The target is an IS3 family transposase from Carnobacteriaceae, or possibly one domain of it. Its binding site spans helices and loops, where acidic side chains sit among tyrosines, leucines and a few basic residues.

Target sequence: KPNPYKRMAKARQEHALKPNLVNRKFRAYGPRKILLTDITYLFYGRGRKAYLSVVIDAFTNQVLAYQLSESLSVDFVLEMIEDLLINHEISRQQKTLIHSDQGMHYTSMKFQTLLVDKELRQSMSRRGNCWDNAPQESFFGHMKDEIADLGEVEAFSDLHRIIDDYMDYHNTERYQWKLAKLSPNQYYDYFKTGVYPLSHLVSMPDFPEIQAPTEHPH

The starting design, a 92-residue minibinder: SKEEALKKALKSLRNAMKKIRKKYRKNGFSKFEANKKLIKEILKELSKVLDPDVVEKAKENFKKYVSKVDIEKLTGMEIEVVFDTALEDVYQ

Nothing here is measured at the bench; every structure and every effect on binding is a computed prediction.

In the starting model, the binder's helix 1 and the loop after it face target residues including E146, I147, D165 and Y169. Its helix 4 lies against the target's Y175, W177, K181 and L201. Each round applies substitutions to the working design, meaning the best one so far, and is judged against it.

## Round 1: Positions 29 and 82

Q: Does F29->A/V82->S reduce predicted binding to the target?

A: Yes, it reduces it sharply. The binder's loop residue F29 rests against the target's E146, I147, D165, Y166 and Y169, whereas alanine makes no lasting contact. On helix 4, serine only grazes the target's L201, which valine packs against. Lost hydrophobic contact may contribute, but the two substitutions cannot be separated. Neither is kept.

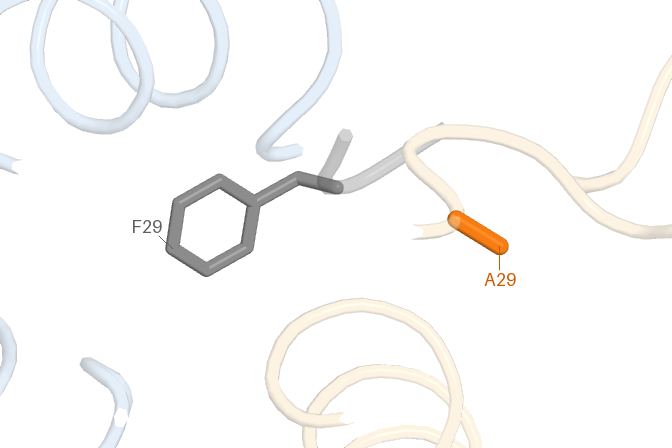
F29->A, with the old binder overlaid on the new pose and no target residue near enough to draw; close-ups show old side chains in gray, new ones in orange and target residues in blue. These views use one predicted model apiece and draw its polar contacts as dashes; the text goes by what most predictions agree on, which may be fewer bonds.

## Round 2: Positions 29 and 76

Q: Does F29->I/G76->N compromise binding?

A: No, predicted binding is about intact. Isoleucine loses the contacts of F29 just as alanine does, while position 76 on helix 4 still only brushes the target's E173. Losing those contacts therefore seems insufficient to explain round 1, unless N76 somehow compensates here. With no clear gain, the starting design stays.

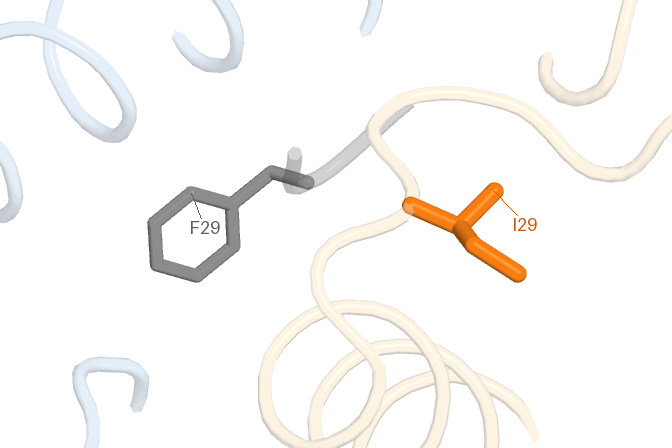
F29->I, with the old binder overlaid on the new pose and no target residue close enough to show.

## Round 3: Positions 21 and 65

Q: Does R21->F/Y65->F improve binding to the target?

A: No, it makes predicted binding far worse. R21 on helix 1 packs against and hydrogen-bonds to the target's Y169, while Y65 on helix 3 only skims the target's L201 and V202. The variant cannot be placed reliably, so its contacts offer no explanation. Both substitutions are dropped.

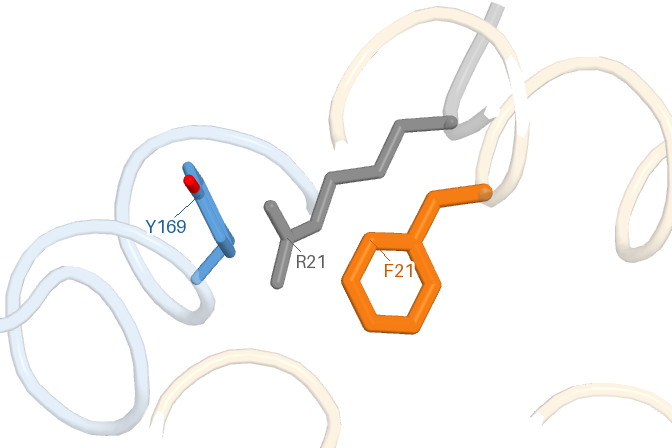
R21->F overlaid on the earlier pose, beside the target's Y169.

## Round 4: Position 85

Q: Does T85->K weaken the interaction between binder and target?

A: Yes, the modelled interaction weakens. Lysine on helix 4 retains threonine's contact with the target's V202 but loses its hydrogen bond to the target's K181. Putting one positive charge near another is a plausible cost. The binder keeps T85.

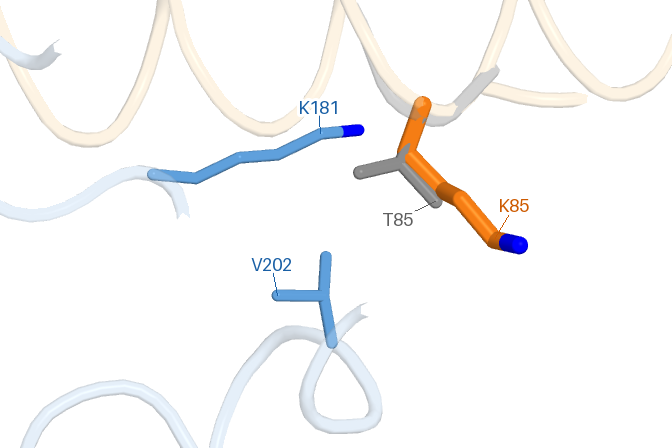
T85->K with the target's K181 and V202.

## Round 5: Positions 18 and 21

Q: What is the expected binding outcome of K18->Y/R21->M?

A: Probably improved binding. On helix 1, K18 forms a salt bridge with the target's D145. Tyrosine instead settles against E146, I147, D165, Y166 and Y169, the target patch originally covered by the binder's F29, and hydrogen-bonds to D165. A ring with a hydroxyl seems well suited to this partly oily, partly acidic surface.

M21 gives up arginine's hydrogen bond but packs against the target's Y169 and E173. The pose shifts, and the binder's R25 gains salt bridges to the target's D165 and E173. Neither substitution can claim the gain alone, and both enter the working design.

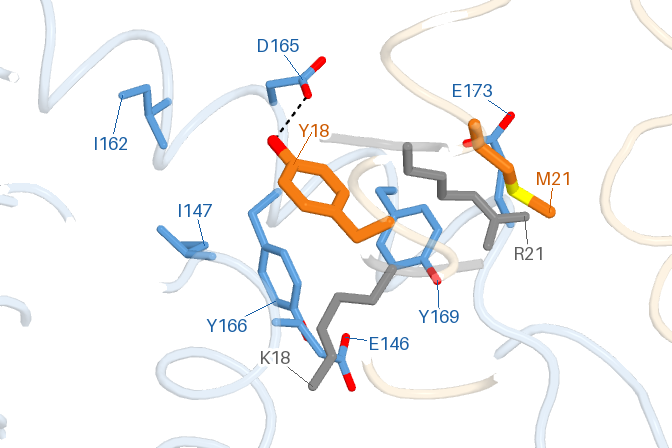
K18->Y/R21->M, with the old binder overlaid on the new pose, among target residues including I147, D165, Y166, Y169 and E173.

## Round 6: Positions 19 and 81

Q: Can you tell me whether K19->L/V81->S improves or worsens binding?

A: It worsens predicted binding. V81 on helix 4 nestles against the target's Y175, K181 and L198, which the small, polar serine hardly reaches. Position 19 on helix 1 makes only glancing contact either way, so serine is the likelier cause, though it is not tested alone. Neither is kept.

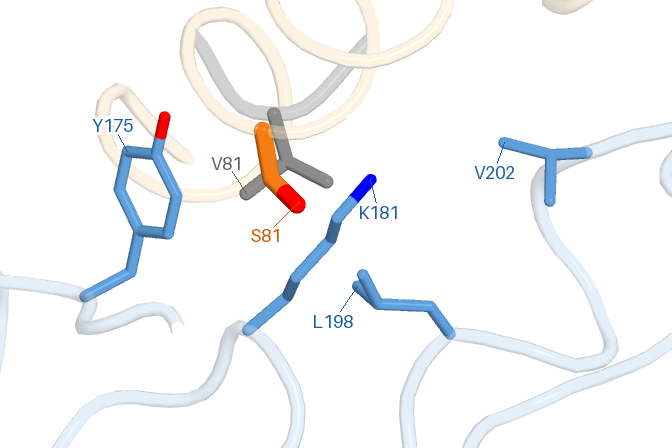
V81->S with the target's Y175, K181, L198 and V202.

## Round 7: Position 25

Q: Does R25->N reduce binding to the target?

A: Yes, predicted binding falls steeply. R25 on helix 1 forms salt bridges with the target's D165 and E173, and with asparagine no dependable pose emerges. A shorter, neutral side chain presumably cannot engage those acids in the same way. R25 stays.

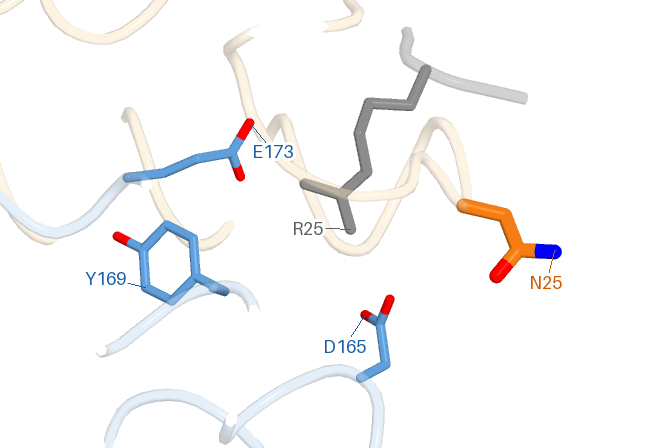
R25->N overlaid on the earlier pose, with the target's D165, Y169 and E173.

## Round 8: Positions 19 and 77

Q: Is binding compromised by K19->Y/M77->N?

A: No, it is predicted to hold. Y19 gains packing against the target's I147 and a hydrogen bond to its backbone. On helix 4, N77 exchanges methionine's broad contact with the target's E173, Y175, S183, Q186 and L198 for a hydrogen bond to the E173 backbone. Gains and losses may cancel, and the working design is unchanged.

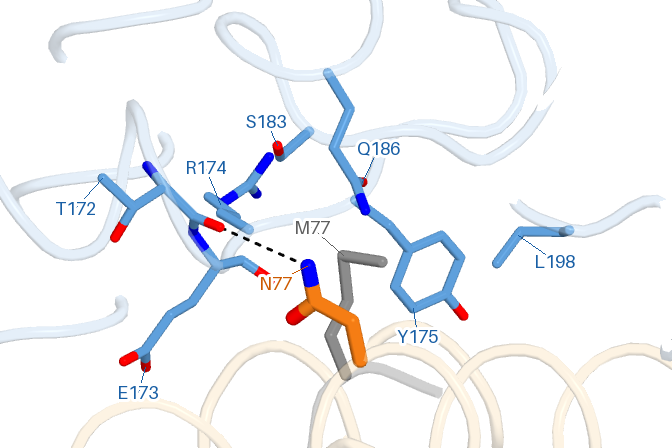
M77->N among target residues including E173, Y175, S183, Q186 and L198.

## Round 9: Positions 78 and 80

Q: Does E78->D/E80->A improve binding to the target?

A: No, predicted binding is much worse. On helix 4, E78 lies against the target's L198 and L201, while the shorter aspartate retains only L198. Position 80 contacts the target's Y175 both before and after. Reduced reach may matter, as may contacts lost along helix 1, but neither substitution is isolated. Both glutamates stay.

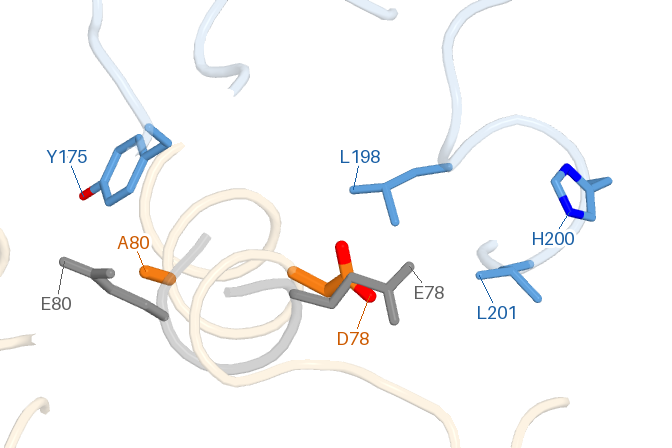
E78->D/E80->A with the target's Y175, L198, H200 and L201.

## Round 10: Position 14

Q: Does R14->F weaken the interaction?

A: Yes, the predicted interaction weakens greatly. R14 on helix 1 sits near the target's R174, which looks like a charge conflict. Yet it also packs against R174 and Y175 and hydrogen-bonds to the Y175 backbone. Phenylalanine's side chain cannot make that bond, which may be why the variant has no convincing placement. R14 is retained.

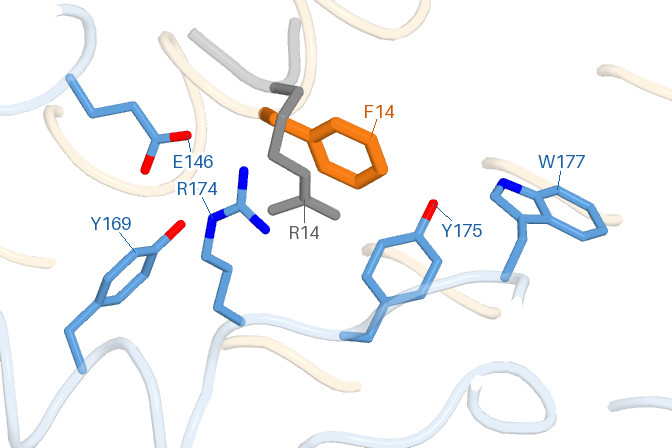
R14->F overlaid on the earlier pose, near target residues including R174, Y175 and W177.

## Round 11: Position 81

Q: What binding outcome is expected from V81->L?

A: Probably stronger binding. Leucine keeps valine's packing against the target's Y175 and K181, though not L198, and the binder's E78 gains a hydrogen bond to the target's H200. Some packing elsewhere is lost, so the contacts explain the gain only partly; a larger aliphatic side chain may simply fit better. L81 joins the working design.

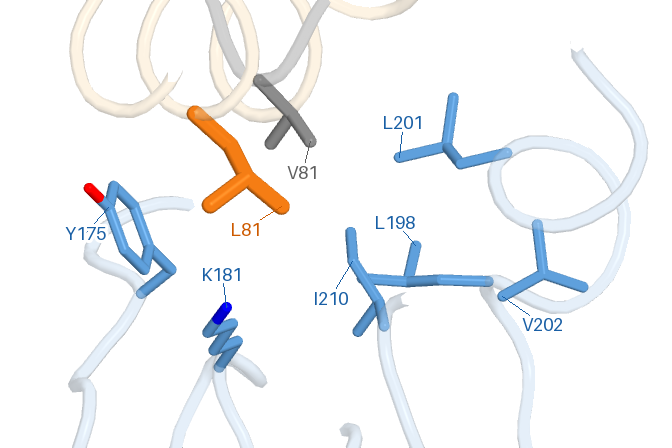
V81->L among target residues including Y175, K181, L198 and L201.

## Round 12: Position 66

Q: Does V66->Y improve or worsen binding to the target?

A: It worsens predicted binding. Neither residue at this helix 3 position makes sustained contact with the target, so the contacts do not explain the drop. The bulky ring might disturb the binder's own packing. V66 stays.

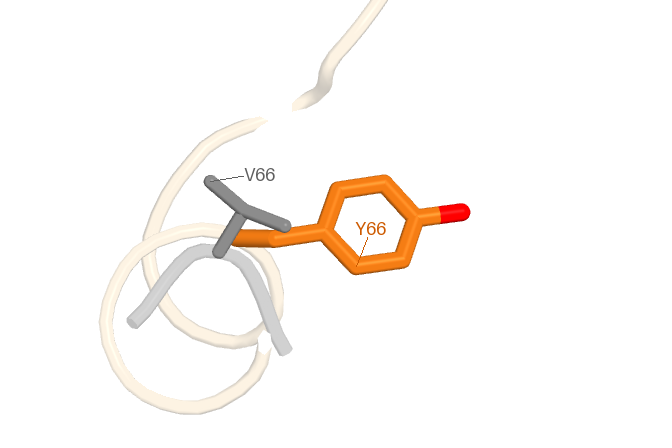
V66->Y, with no target residue near enough to draw.

## Round 13: Positions 18 and 74

Q: Does Y18->K/L74->V reduce binding to the target?

A: Yes, the predicted loss is large. Y18 covers the target patch around D165 and Y166, whereas the binder's loop residue L74 only grazes the target's L201. The variant has no trustworthy pose. Removing the tyrosine is the likelier cause, although the pairing leaves that unproven. Neither substitution is kept.

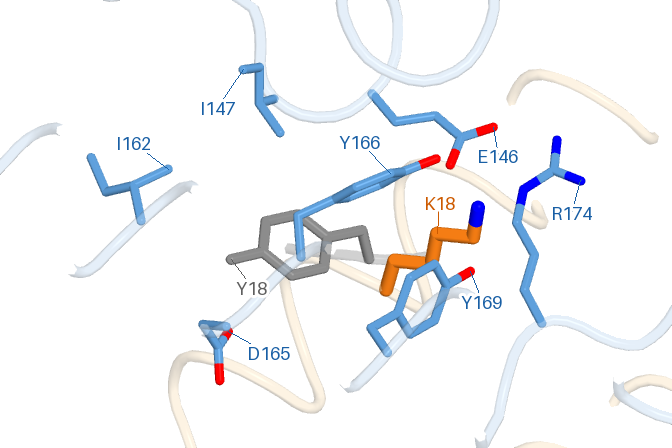
Y18->K overlaid on the earlier pose, with target residues including E146, I147, D165, Y166 and Y169.

## Round 14: Positions 78 and 89

Q: Can you tell me if E78->I/D89->M compromises binding?

A: Yes, predicted binding is severely compromised. E78 packs against the target's L198 and L201 and hydrogen-bonds to H200, while D89, further along helix 4, has no persistent target contact. The variant cannot be positioned with confidence, perhaps because isoleucine lacks glutamate's reach and polar tip. The pair is discarded.

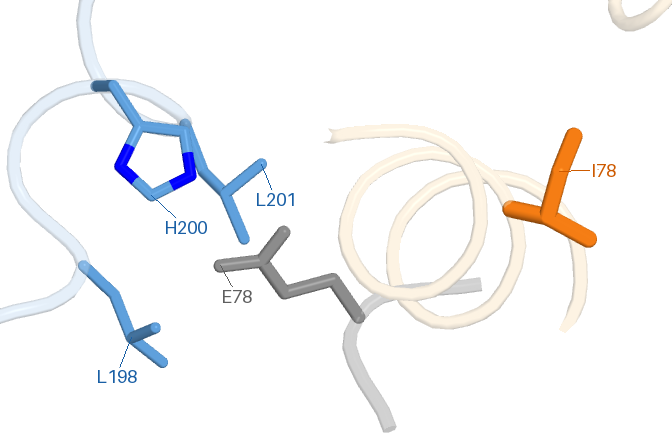
E78->I overlaid on the earlier pose, with the target's L198, H200 and L201.

## Round 15: Position 69

Q: Does V69->I improve binding to the target?

A: No, the prediction is roughly neutral. In the working design this loop valine has no stable target contact, and isoleucine just brushes the target's H200 and L201. So light a touch apparently adds little, and V69 remains.

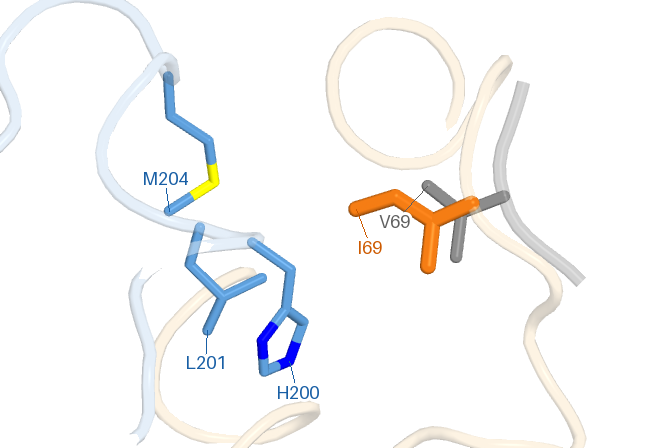
V69->I with the target's H200, L201 and M204.

## Round 16: Position 78

Q: Does E78->R weaken the interaction between binder and target?

A: Yes, the computed interaction is far weaker. Glutamate lies along the target's L198 and L201 and bonds to H200, while the arginine variant yields no reliable pose. This time position 78 changes alone. Together with the aspartate and isoleucine variants, it suggests that both length and an acidic tip matter. E78 stays.

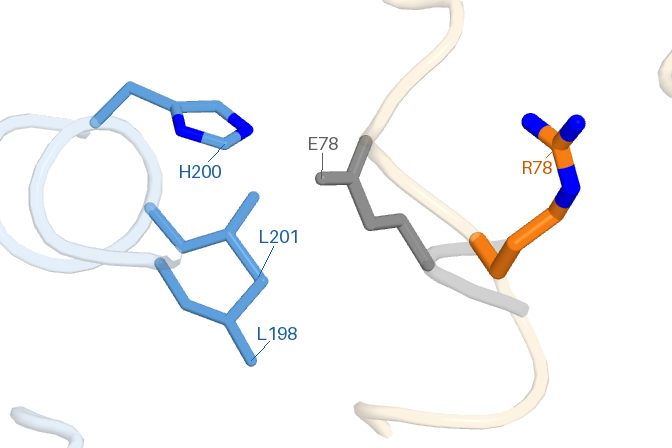
E78->R overlaid on the earlier pose, with the target's L198, H200 and L201.

## Round 17: Position 81

Q: What is the expected binding outcome of L81->H?

A: Probably much diminished binding. Histidine keeps leucine's contacts with the target's Y175 and K181, and even adds L198 and a hydrogen bond to the K181 backbone. However, the binder's E78 loses its bond to the target's H200, and burying a polar ring may cost more than the new contacts return. L81 is kept.

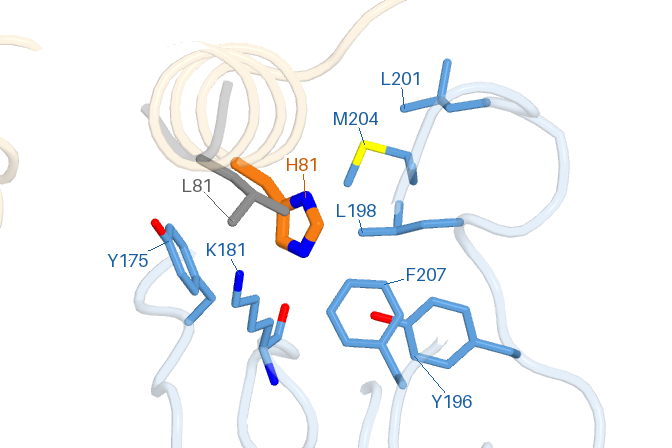
L81->H among target residues including Y175, K181, L198 and L201.

## Round 18: Position 84

Q: Can you tell me whether D84->W improves or worsens binding?

A: It greatly worsens predicted binding. D84 on helix 4 hydrogen-bonds to the target's Y175, and tryptophan trades that bond for packing against the target's W177. The aromatic contact appears to be a poor replacement for a small polar partner. D84 stays.

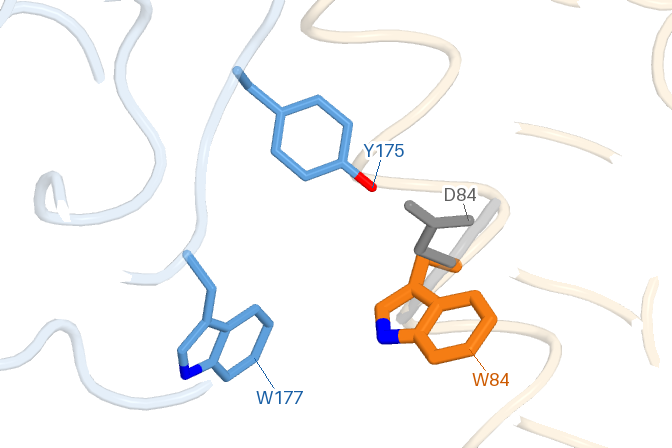
D84->W with the target's Y175 and W177.

## The resulting design

The best design overall comes from round 11 and carries K18->Y/R21->M/V81->L. It is predicted to bind far better than the starting design, with a confidently modelled interface.

Final sequence: SKEEALKKALKSLRNAMYKIMKKYRKNGFSKFEANKKLIKEILKELSKVLDPDVVEKAKENFKKYVSKVDIEKLTGMEIELVFDTALEDVYQ

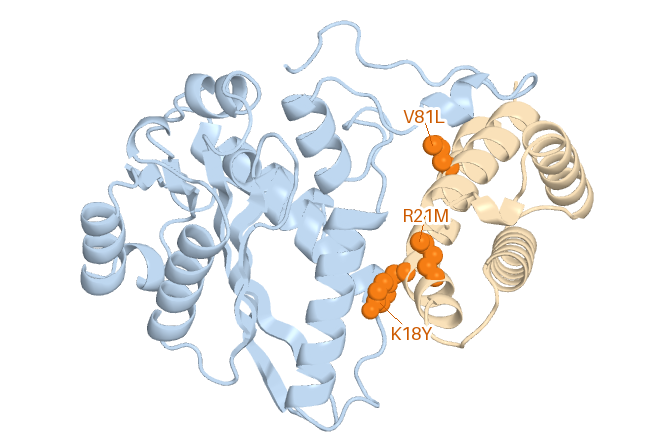
The whole final complex, with the target in pale blue, the binder in pale orange and the side chains that differ from the start as orange spheres.

## What this target wants

On the binder's helix 1, the predictions favor tyrosine at 18 together with methionine at 21, covering the target's surface around D165, Y166 and Y169. They also favor arginine on either side: at 25 to pair with the target's D165 and E173, and at 14 to reach the backbone of its Y175.

On helix 4, they favor glutamate at 78 beside the target's L198, H200 and L201, an aliphatic residue at 81, with leucine the best of those tried, and aspartate at 84 to hydrogen-bond to the target's Y175. The binder's M77 and E80 add packing, though their individual importance is unresolved.

The predictions argue against shortening R25, reversing the charge at 78, and placing polar residues at 81 or lysine at 85. They also disfavor the aromatic substitutions tried at 14, 66 and 84. Extra bulk or extra contact is not enough by itself, and the favored design combines close packing with well-placed hydrogen bonds and salt bridges.